# Side-chain swaps in a minibinder against a Streptomyces MarR family regulator

The target is a MarR family winged helix-turn-helix transcriptional regulator from Streptomyces.

Target sequence: MENASVGATDDLTAGQDFLRLDHQVCFSLHAAARAFNGVYRTALKDLGLTYPQYLVMLVLWEDGELPVKKIGERLRLDSGTLSPLLKRLEAAGHVERRRSVADERSVSVRLTPQGTDLREKALAVPRAIAESTGLSLDEVRDLRSRLNKLTAALDGGTEDASDGGARDCVR

Starting binder sequence: GKAALKRELKSLYESASAELKRRGDEEGAKWLNEHYELIRDMITEGSASNAFYWRFQVDDFRDHVAELLSQ

Folding the sequences together gives this model.
């Protein structure tokens, strides 16, 4: 029965305690993400990929050829941030970028045969991650579900897309 | 902003690169240079909406550098 009930309204008006609560959650997420990066760095060593590059490859192994913008949507990265990742994957021979004939501003990305074959070596990665975390399959699923719900809640306005409700000033 | 983050990244790279070259670790130096250039370019070409992501990448680069140099 600590100060939780006492602080609710005053904390909001003070602002600082509310920001500290967000910081604690964000710190925990940041710390966990950095810990995962360390494990992935070891697990991805034989593939020659950084973690962000691995995520791009996961998208392409799953969905096949995609426009850059679609890959960015799946990874929550803007095209400028994503472009250098793709350039390096292309230089390594794993992907090929192509401009659309119909729209030269539209670039698609596809796997090369080498990039397709890399998937076989990548099968070792999920095993290494499972061993490092010690979490059961159910625990991983639950954690992922909770994190997805949190992300959706924090993005709250994006799921309420105003374009989905045709808004006429005169209506 | 971008400039400060890129200066931090460059400083990490330069000190680590000098040490790896001194050790004759050509593979480590090559990987470090490629990783540095990737992060630099993401910051340069990206928009501010991904600024938290860039900070994360620079922090990861620092961790990676520390790991390489501890070998």
């Amino acid at each position: 029965m600590e100060n939780a009930s006492v602080g609710a309204t005053d904390d909001l008006t003070a602002g600082q305690d509310f920001l500290r609560l967000d910081h604690q959650v964000c710190f925990s997420l940041h710390a966990a993400a950095r810990a995962f990066n360390g494990v992935y760095r070891t697990a991805l060593k034989d593939l020659g990929l950084t973690y962000p590059q691995y995520l791009v490859m996961l998208v392409l192994w799953e969905d096949g050829e995609l426009p850059v913008k679609k890959i960015g949507e799946r990874l929550r990265l803007d095209s400028g941030t994503l472009s250098p990742l793709l350039k390096r994957l292309e230089a390594a021979g794993h992907v090929e970028r192509r401009r659309s004939v119909a729209d030269e501003r539209s670039v698609s990305v596809r796997l090369t045969p080498q990039g397709t074959d890399l998937r076989e070596k990548a099968l070792a990665v999920p095993r290494a991650i499972a061993e490092s975390t010690g979490l059961s399959l159910d625990e991983v699923r639950d954690l992922r579900s909770r994190l997805n719900k949190l992300t959706a809640a924090l993005d709250g306005g994006t799921e309420d897309a105003s374009d989905g409700g045709a808004r006429d000033c005169v209506r | 902003g971008k400039a400060a983050l890129k200066r931090e990244l460059k400083s990490l790279y330069e000190s680590a690169s000098a040490e790896l070259k001194r050790r004759g670790d050509e593979e480590g130096a090559k990987w470090l240079n490629e990783h540095y250039e990737l992060i630099r370019d993401m910051i340069t070409e990206g928009s501010a909406s991904n600024a938290f992501y860039w900070r994360f990448q620079v922090d990861d680069f620092r961790d990676h550098v520390a790991e390489l140099l501890s070998q």

All structures and changes in binding described here are computed predictions, not measurements.

## Round 1: Q57R

Q57, in the binder's third helix, only grazes target P52. With arginine in its place, predicted binding is essentially unchanged. R57 lies against P52 and hydrogen-bonds to target N37, but the gain may be offset by the cost of ordering a long, flexible side chain. The starting design remains the baseline.

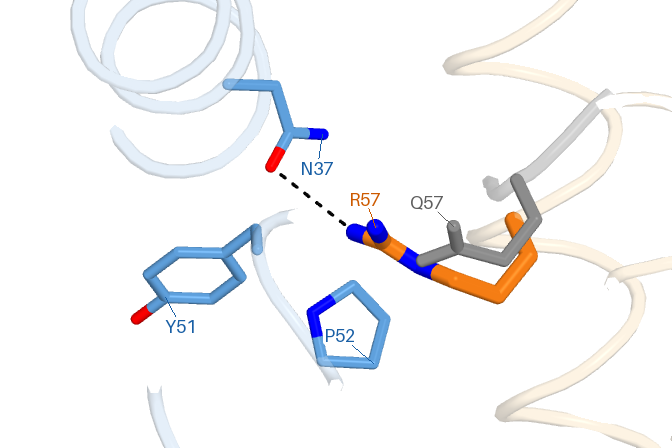
Q57R near target N37, Y51 and P52, with the old side chain in gray, the new one in orange and target residues in blue. The close-ups each come from a single predicted structure, whose polar contacts are dashed; the discussion ignores those that don't recur across predictions.

## Round 2: D41F

Binder D41, in the second helix, rests against target P84. The swap to phenylalanine is predicted to be very harmful and is dropped. The variant cannot be placed on the target with confidence, so any explanation is tentative: a bulky, uncharged ring may suit this spot less well than a small acid.

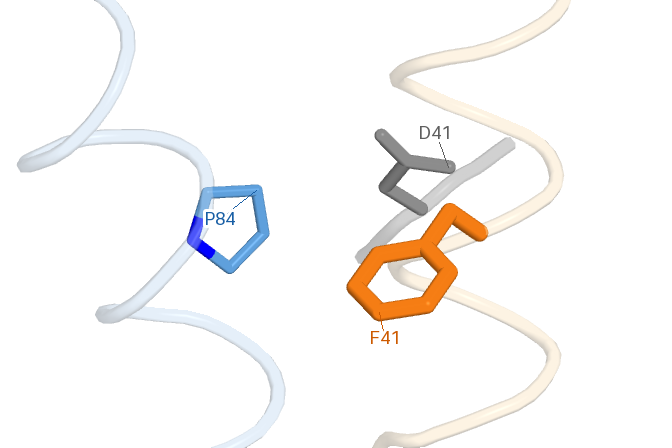
D41F beside target P84.

## Round 3: Q57F

Phenylalanine now replaces binder Q57, with its faint contact to target P52. The modelled interaction gets weaker, and Q57 stays. F57 does meet P52, and binder F56 reaches target Y51, but binder Y53 and W54 both lose their contacts with target T81. A rigid ring may shift the helix away from T81 where a flexible arginine can adapt.

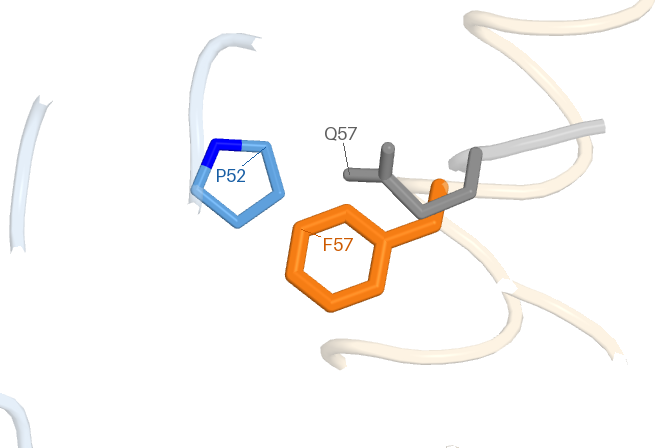
Q57F beside target P52.

## Round 4: G46Y

G46, in the loop between the binder's second and third helices, brushes target D78, G80 and T81. Tyrosine here is expected to hurt badly, so the glycine is kept. No reliable binding arrangement emerges. The loop may need glycine's backbone freedom, or there may be no room for a ring so near the target.

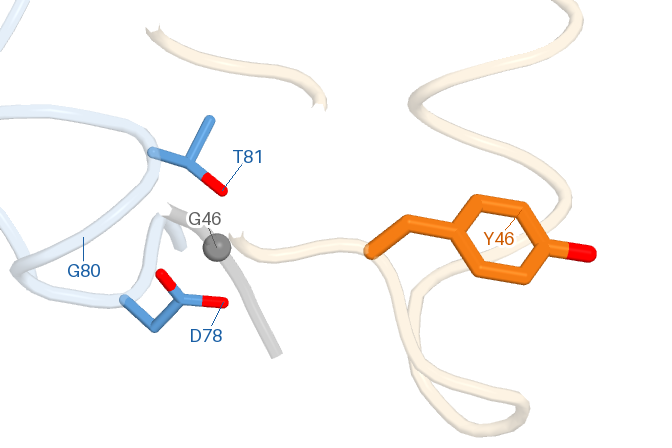
G46Y near target D78, G80 and T81, with the variant superimposed on the earlier design's pose.

## Round 5: Y53D + D60H

Both positions are in the binder's third helix. Y53 lies against target L77 and T81, while D60 touches target N37 and forms a salt bridge with target R41. Predicted binding is greatly reduced, and neither swap is retained. The modelled complex is too uncertain to show new contacts. Losing an aromatic surface or a charge pair could each be costly, and their effects cannot be separated here.

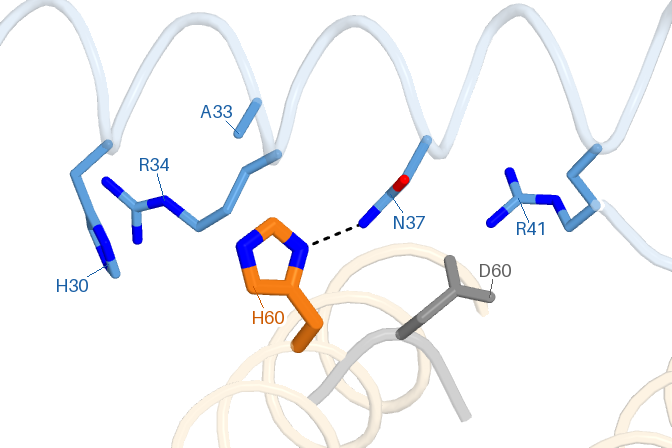
D60H with target H30, A33, R34, N37 and R41.

## Round 6: N50H + Q57T

N50, in the binder's loop, hydrogen-bonds to target T81 and to the backbone of target R76 and D78, and also touches L77. Binder Q57 has only its light contact with target P52. Together the swaps make the modelled interaction much weaker, and the baseline stands. The variant's position on the target is unresolved. Histidine may be unable to reproduce the amide's hydrogen bonds, though threonine, a poor helix former, could also be responsible.

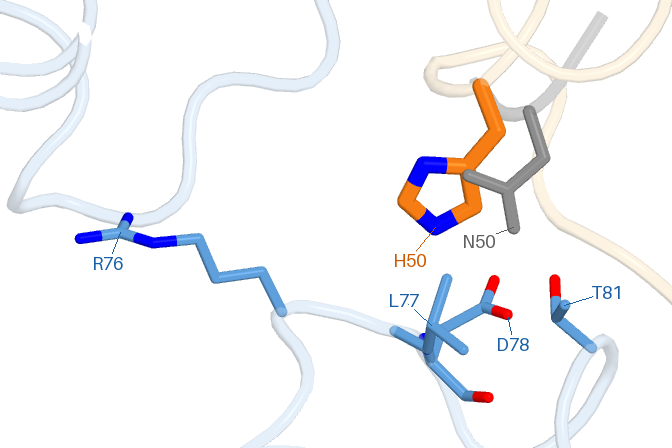
N50H with target R76, L77, D78 and T81.

## Round 7: E45L

Binder E45, at the end of the second helix, sits against target G80 and P84. Leucine is predicted to be harmless, with no clear benefit, and is not adopted. L45 touches the same residues, suggesting that this contact relies on the side chain's carbon atoms more than on its charge.

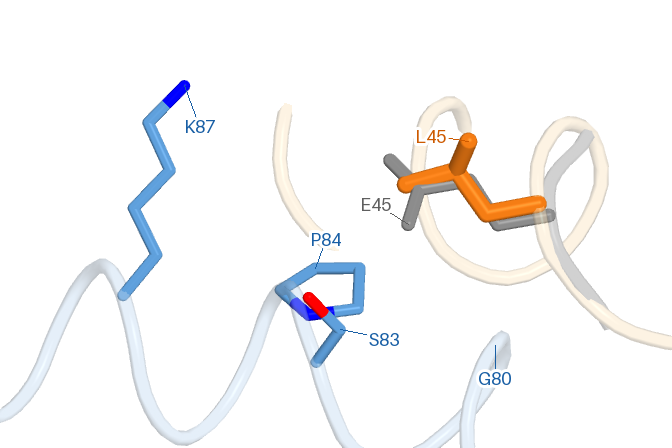
E45L near target G80, S83, P84 and K87.

## Round 8: E67M

Late in the binder's third helix, E67 forms a salt bridge with target R41. Methionine leaves predicted binding about where it was, and E67 stays. M67 makes only marginal contact with R41. The lost bridge seems dispensable, perhaps because binder D60 can pair with the same arginine.

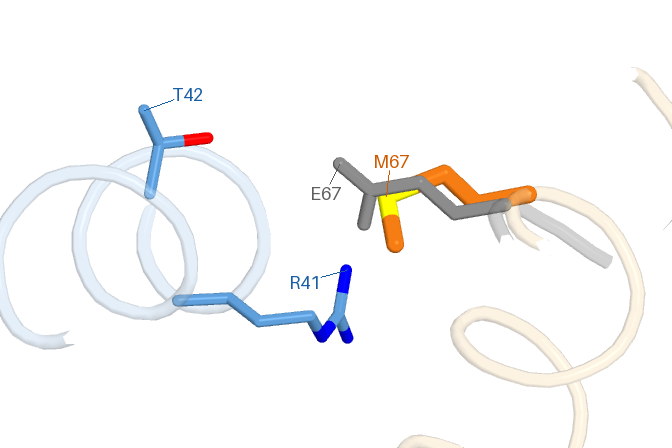
E67M near target R41 and T42.

## Round 9: H64L

Binder H64 lies between D60 and E67 on the third helix, against target R41. With leucine, predicted binding is improved, and this variant becomes the baseline. L64 touches the same arginine, so the contacts alone do not explain the gain. Leucine may fit the nonpolar stem of R41 better, and it is also a better helix former.

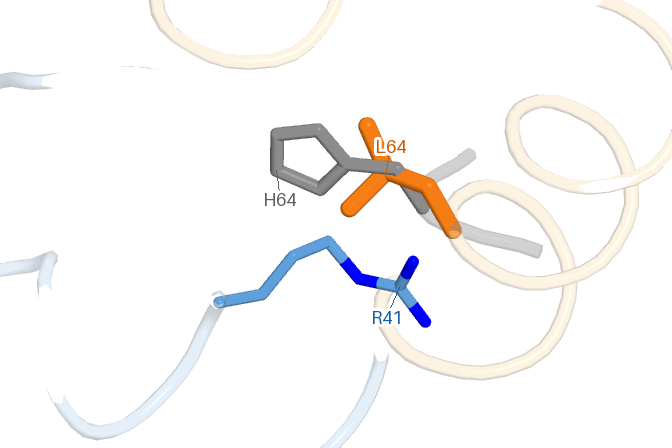
H64L beside target R41.

## Round 10: E34M + N50Q

E34, in the binder's second helix, has no consistent contact with the target. Binder N50 touches target L77 and hydrogen-bonds to T81 and the backbone of R76 and D78. The modelled interaction gets stronger, and both swaps enter the baseline.

M34 now reaches target L49, adding a hydrophobic contact. Q50 keeps the bonds to T81 and the R76 backbone and rests against L77 and D78, although hydrogen bonds from binder S49 to D78 and from binder W54 to T81 disappear. Methionine probably extends the nonpolar interface while glutamine preserves the amide's role, but neither can be credited alone.

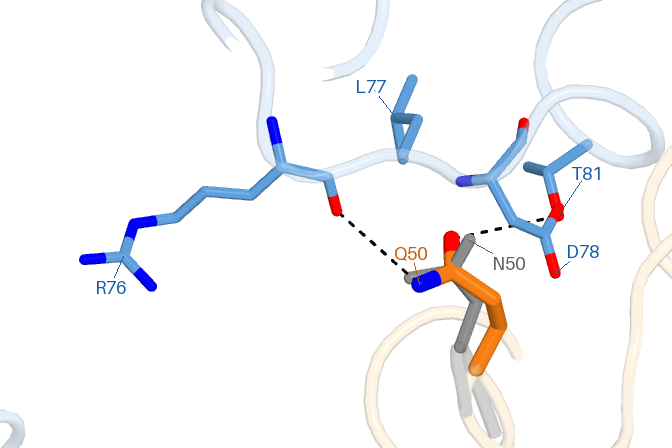
N50Q with target R76, L77, D78 and T81.

## Round 11: W54Y

In the current baseline, W54 of the binder's third helix makes only slight contact with target T81. Tyrosine is expected to help and is carried forward. Y54 both lies against T81 and hydrogen-bonds to it, so the smaller, hydroxyl-bearing ring appears to be the closer match. This seems to outweigh the loss of binder E45's contact with target G80 and of a hydrogen bond from binder S47 to target D78.

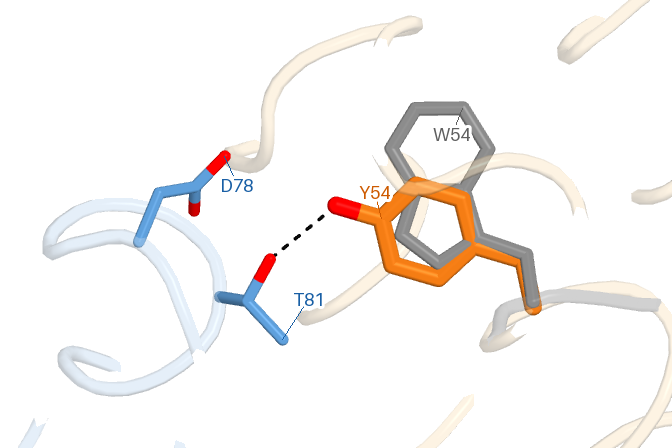
W54Y near target D78 and T81.

## Round 12: Q50I + D63N

Binder Q50 touches target L77 and D78, with hydrogen bonds to T81 and the backbone around R76 and D78. Binder D63, in the third helix, forms a salt bridge with target R34. The pair is predicted to be harmful and is set aside.

I50 touches only T81, and N63 just skims target R34 and R41. Binder S47 gains contact with D78, but binder Y54, F56 and D59 lose close contact with target T81, H30 and R34, respectively. Isoleucine has no side-chain hydrogen bonds to offer and asparagine has no charge, so either swap could account for the decline.

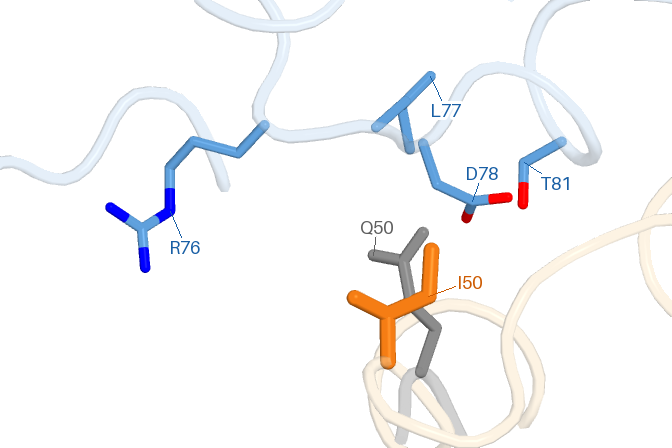
Q50I with target R76, L77, D78 and T81.

## Round 13: D41H

Binder D41 still rests on target P84 and, in this baseline, also forms a salt bridge with target R88. Histidine reduces predicted binding, so the aspartate remains. H41 keeps the P84 contact and hydrogen-bonds to R88, and binder R40 no longer sits close to that like-charged residue. Neither appears to make up for the lost charge pair. As with phenylalanine, a ring seems a poor substitute for the small acid.

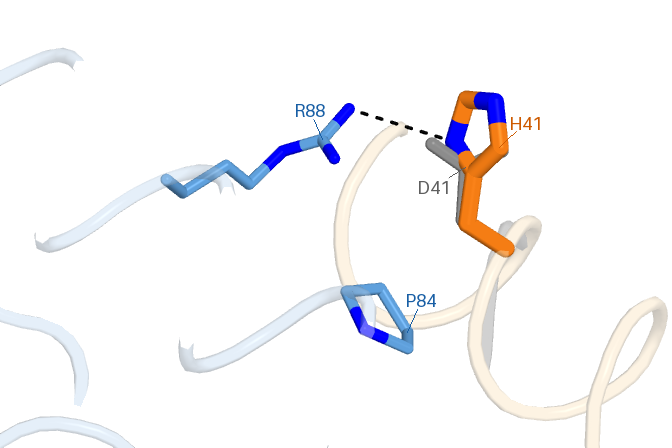
D41H beside target P84 and R88.

## Round 14: Y53G + L64E

On the binder's third helix, Y53 covers target L77 and T81, and L64 lies along target R41. The modelled interaction becomes far weaker, and both swaps are discarded.

G53 has no lasting target contact, and E64 touches R41 without forming a salt bridge. The second helix also seems to shift: binder E27 and W31 leave target K45, and binder M34 leaves target L49. Binder E37 gains a salt bridge to target R88, and binder E45 and S47 recover their contacts with target G80 and D78. Losing the tyrosine ring is a plausible cause, consistent with round 5, but Y53 is never changed alone.

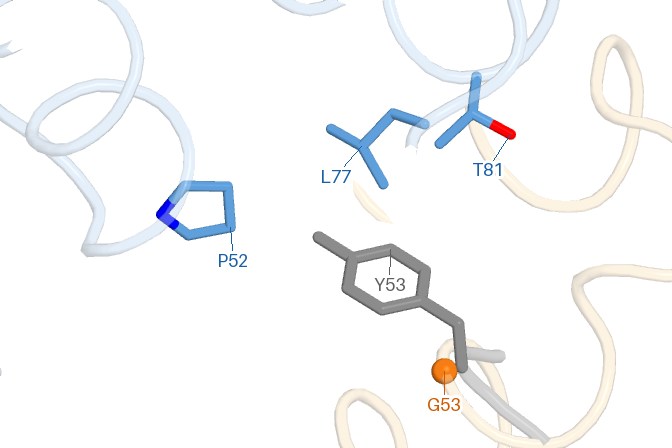
Y53G near target P52, L77 and T81.

## Round 15: S47H

S47, in the binder's loop, hydrogen-bonds to target D78 through its backbone. With histidine, predicted binding is effectively unchanged, and the baseline keeps serine. H47 makes the same bond, which probably explains why the side chain matters little.

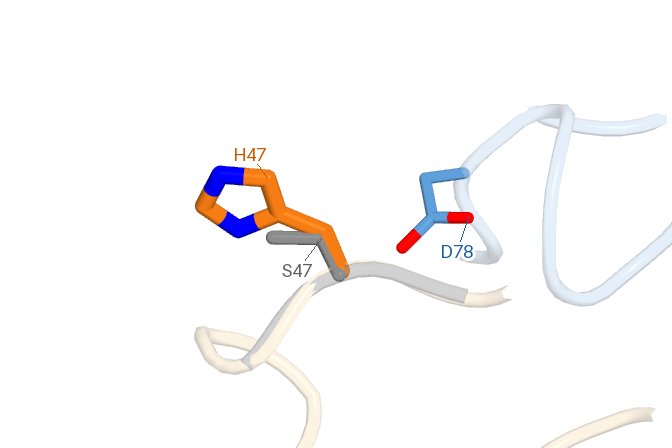
S47H beside target D78.

## The final design: E34M + N50Q + W54Y + H64L

The best design is the baseline reached in round 11. Its predicted binding is greatly improved over the start, and its interface is modelled with confidence.

Final binder sequence: GKAALKRELKSLYESASAELKRRGDEEGAKWLNMHYELIRDMITEGSASQAFYYRFQVDDFRDLVAELLSQ

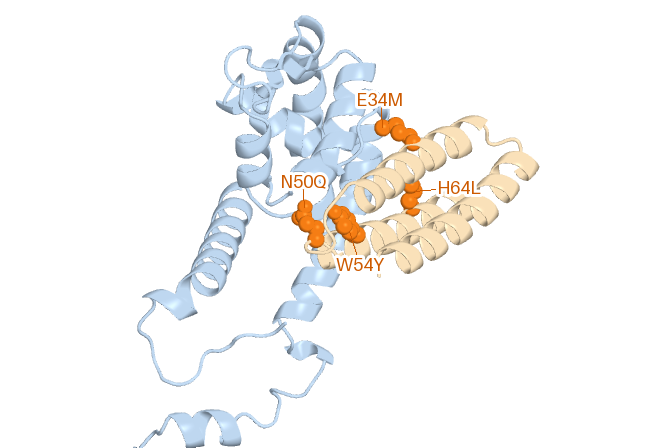
The final complex, with the target in pale blue, the binder in pale orange and side chains that differ from the start as orange spheres.

## What this target wants from a binder

Around target R76, L77, D78 and T81, the predictions favor side chains that combine close contact with hydrogen bonding: an amide at binder position 50, tyrosine at 54 and, on the evidence of paired swaps, an aromatic ring at 53. Glycine is preferred to tyrosine at 46.

Along the binder's second helix, the model places nonpolar M34, L38 and M42 over the surface formed by target L49, T50, P84 and L85, although 38 and 42 are untested. Aspartate is favored at binder position 41, facing target P84 and R88.

On the third helix, binder F56 lies against target H30, A33, R34 and N37. The target's R34 and R41 are met by binder D63 and D60, with leucine favored at 64 alongside R41. Binder positions 45, 47 and 67 tolerate the swaps tried, as does 57 with arginine.

The predictions argue against rings at binder positions 41, 46 and 57. Less certainly, because those swaps come in pairs, they also argue against removing Y53, the amide at 50 or the charges at 60 and 63.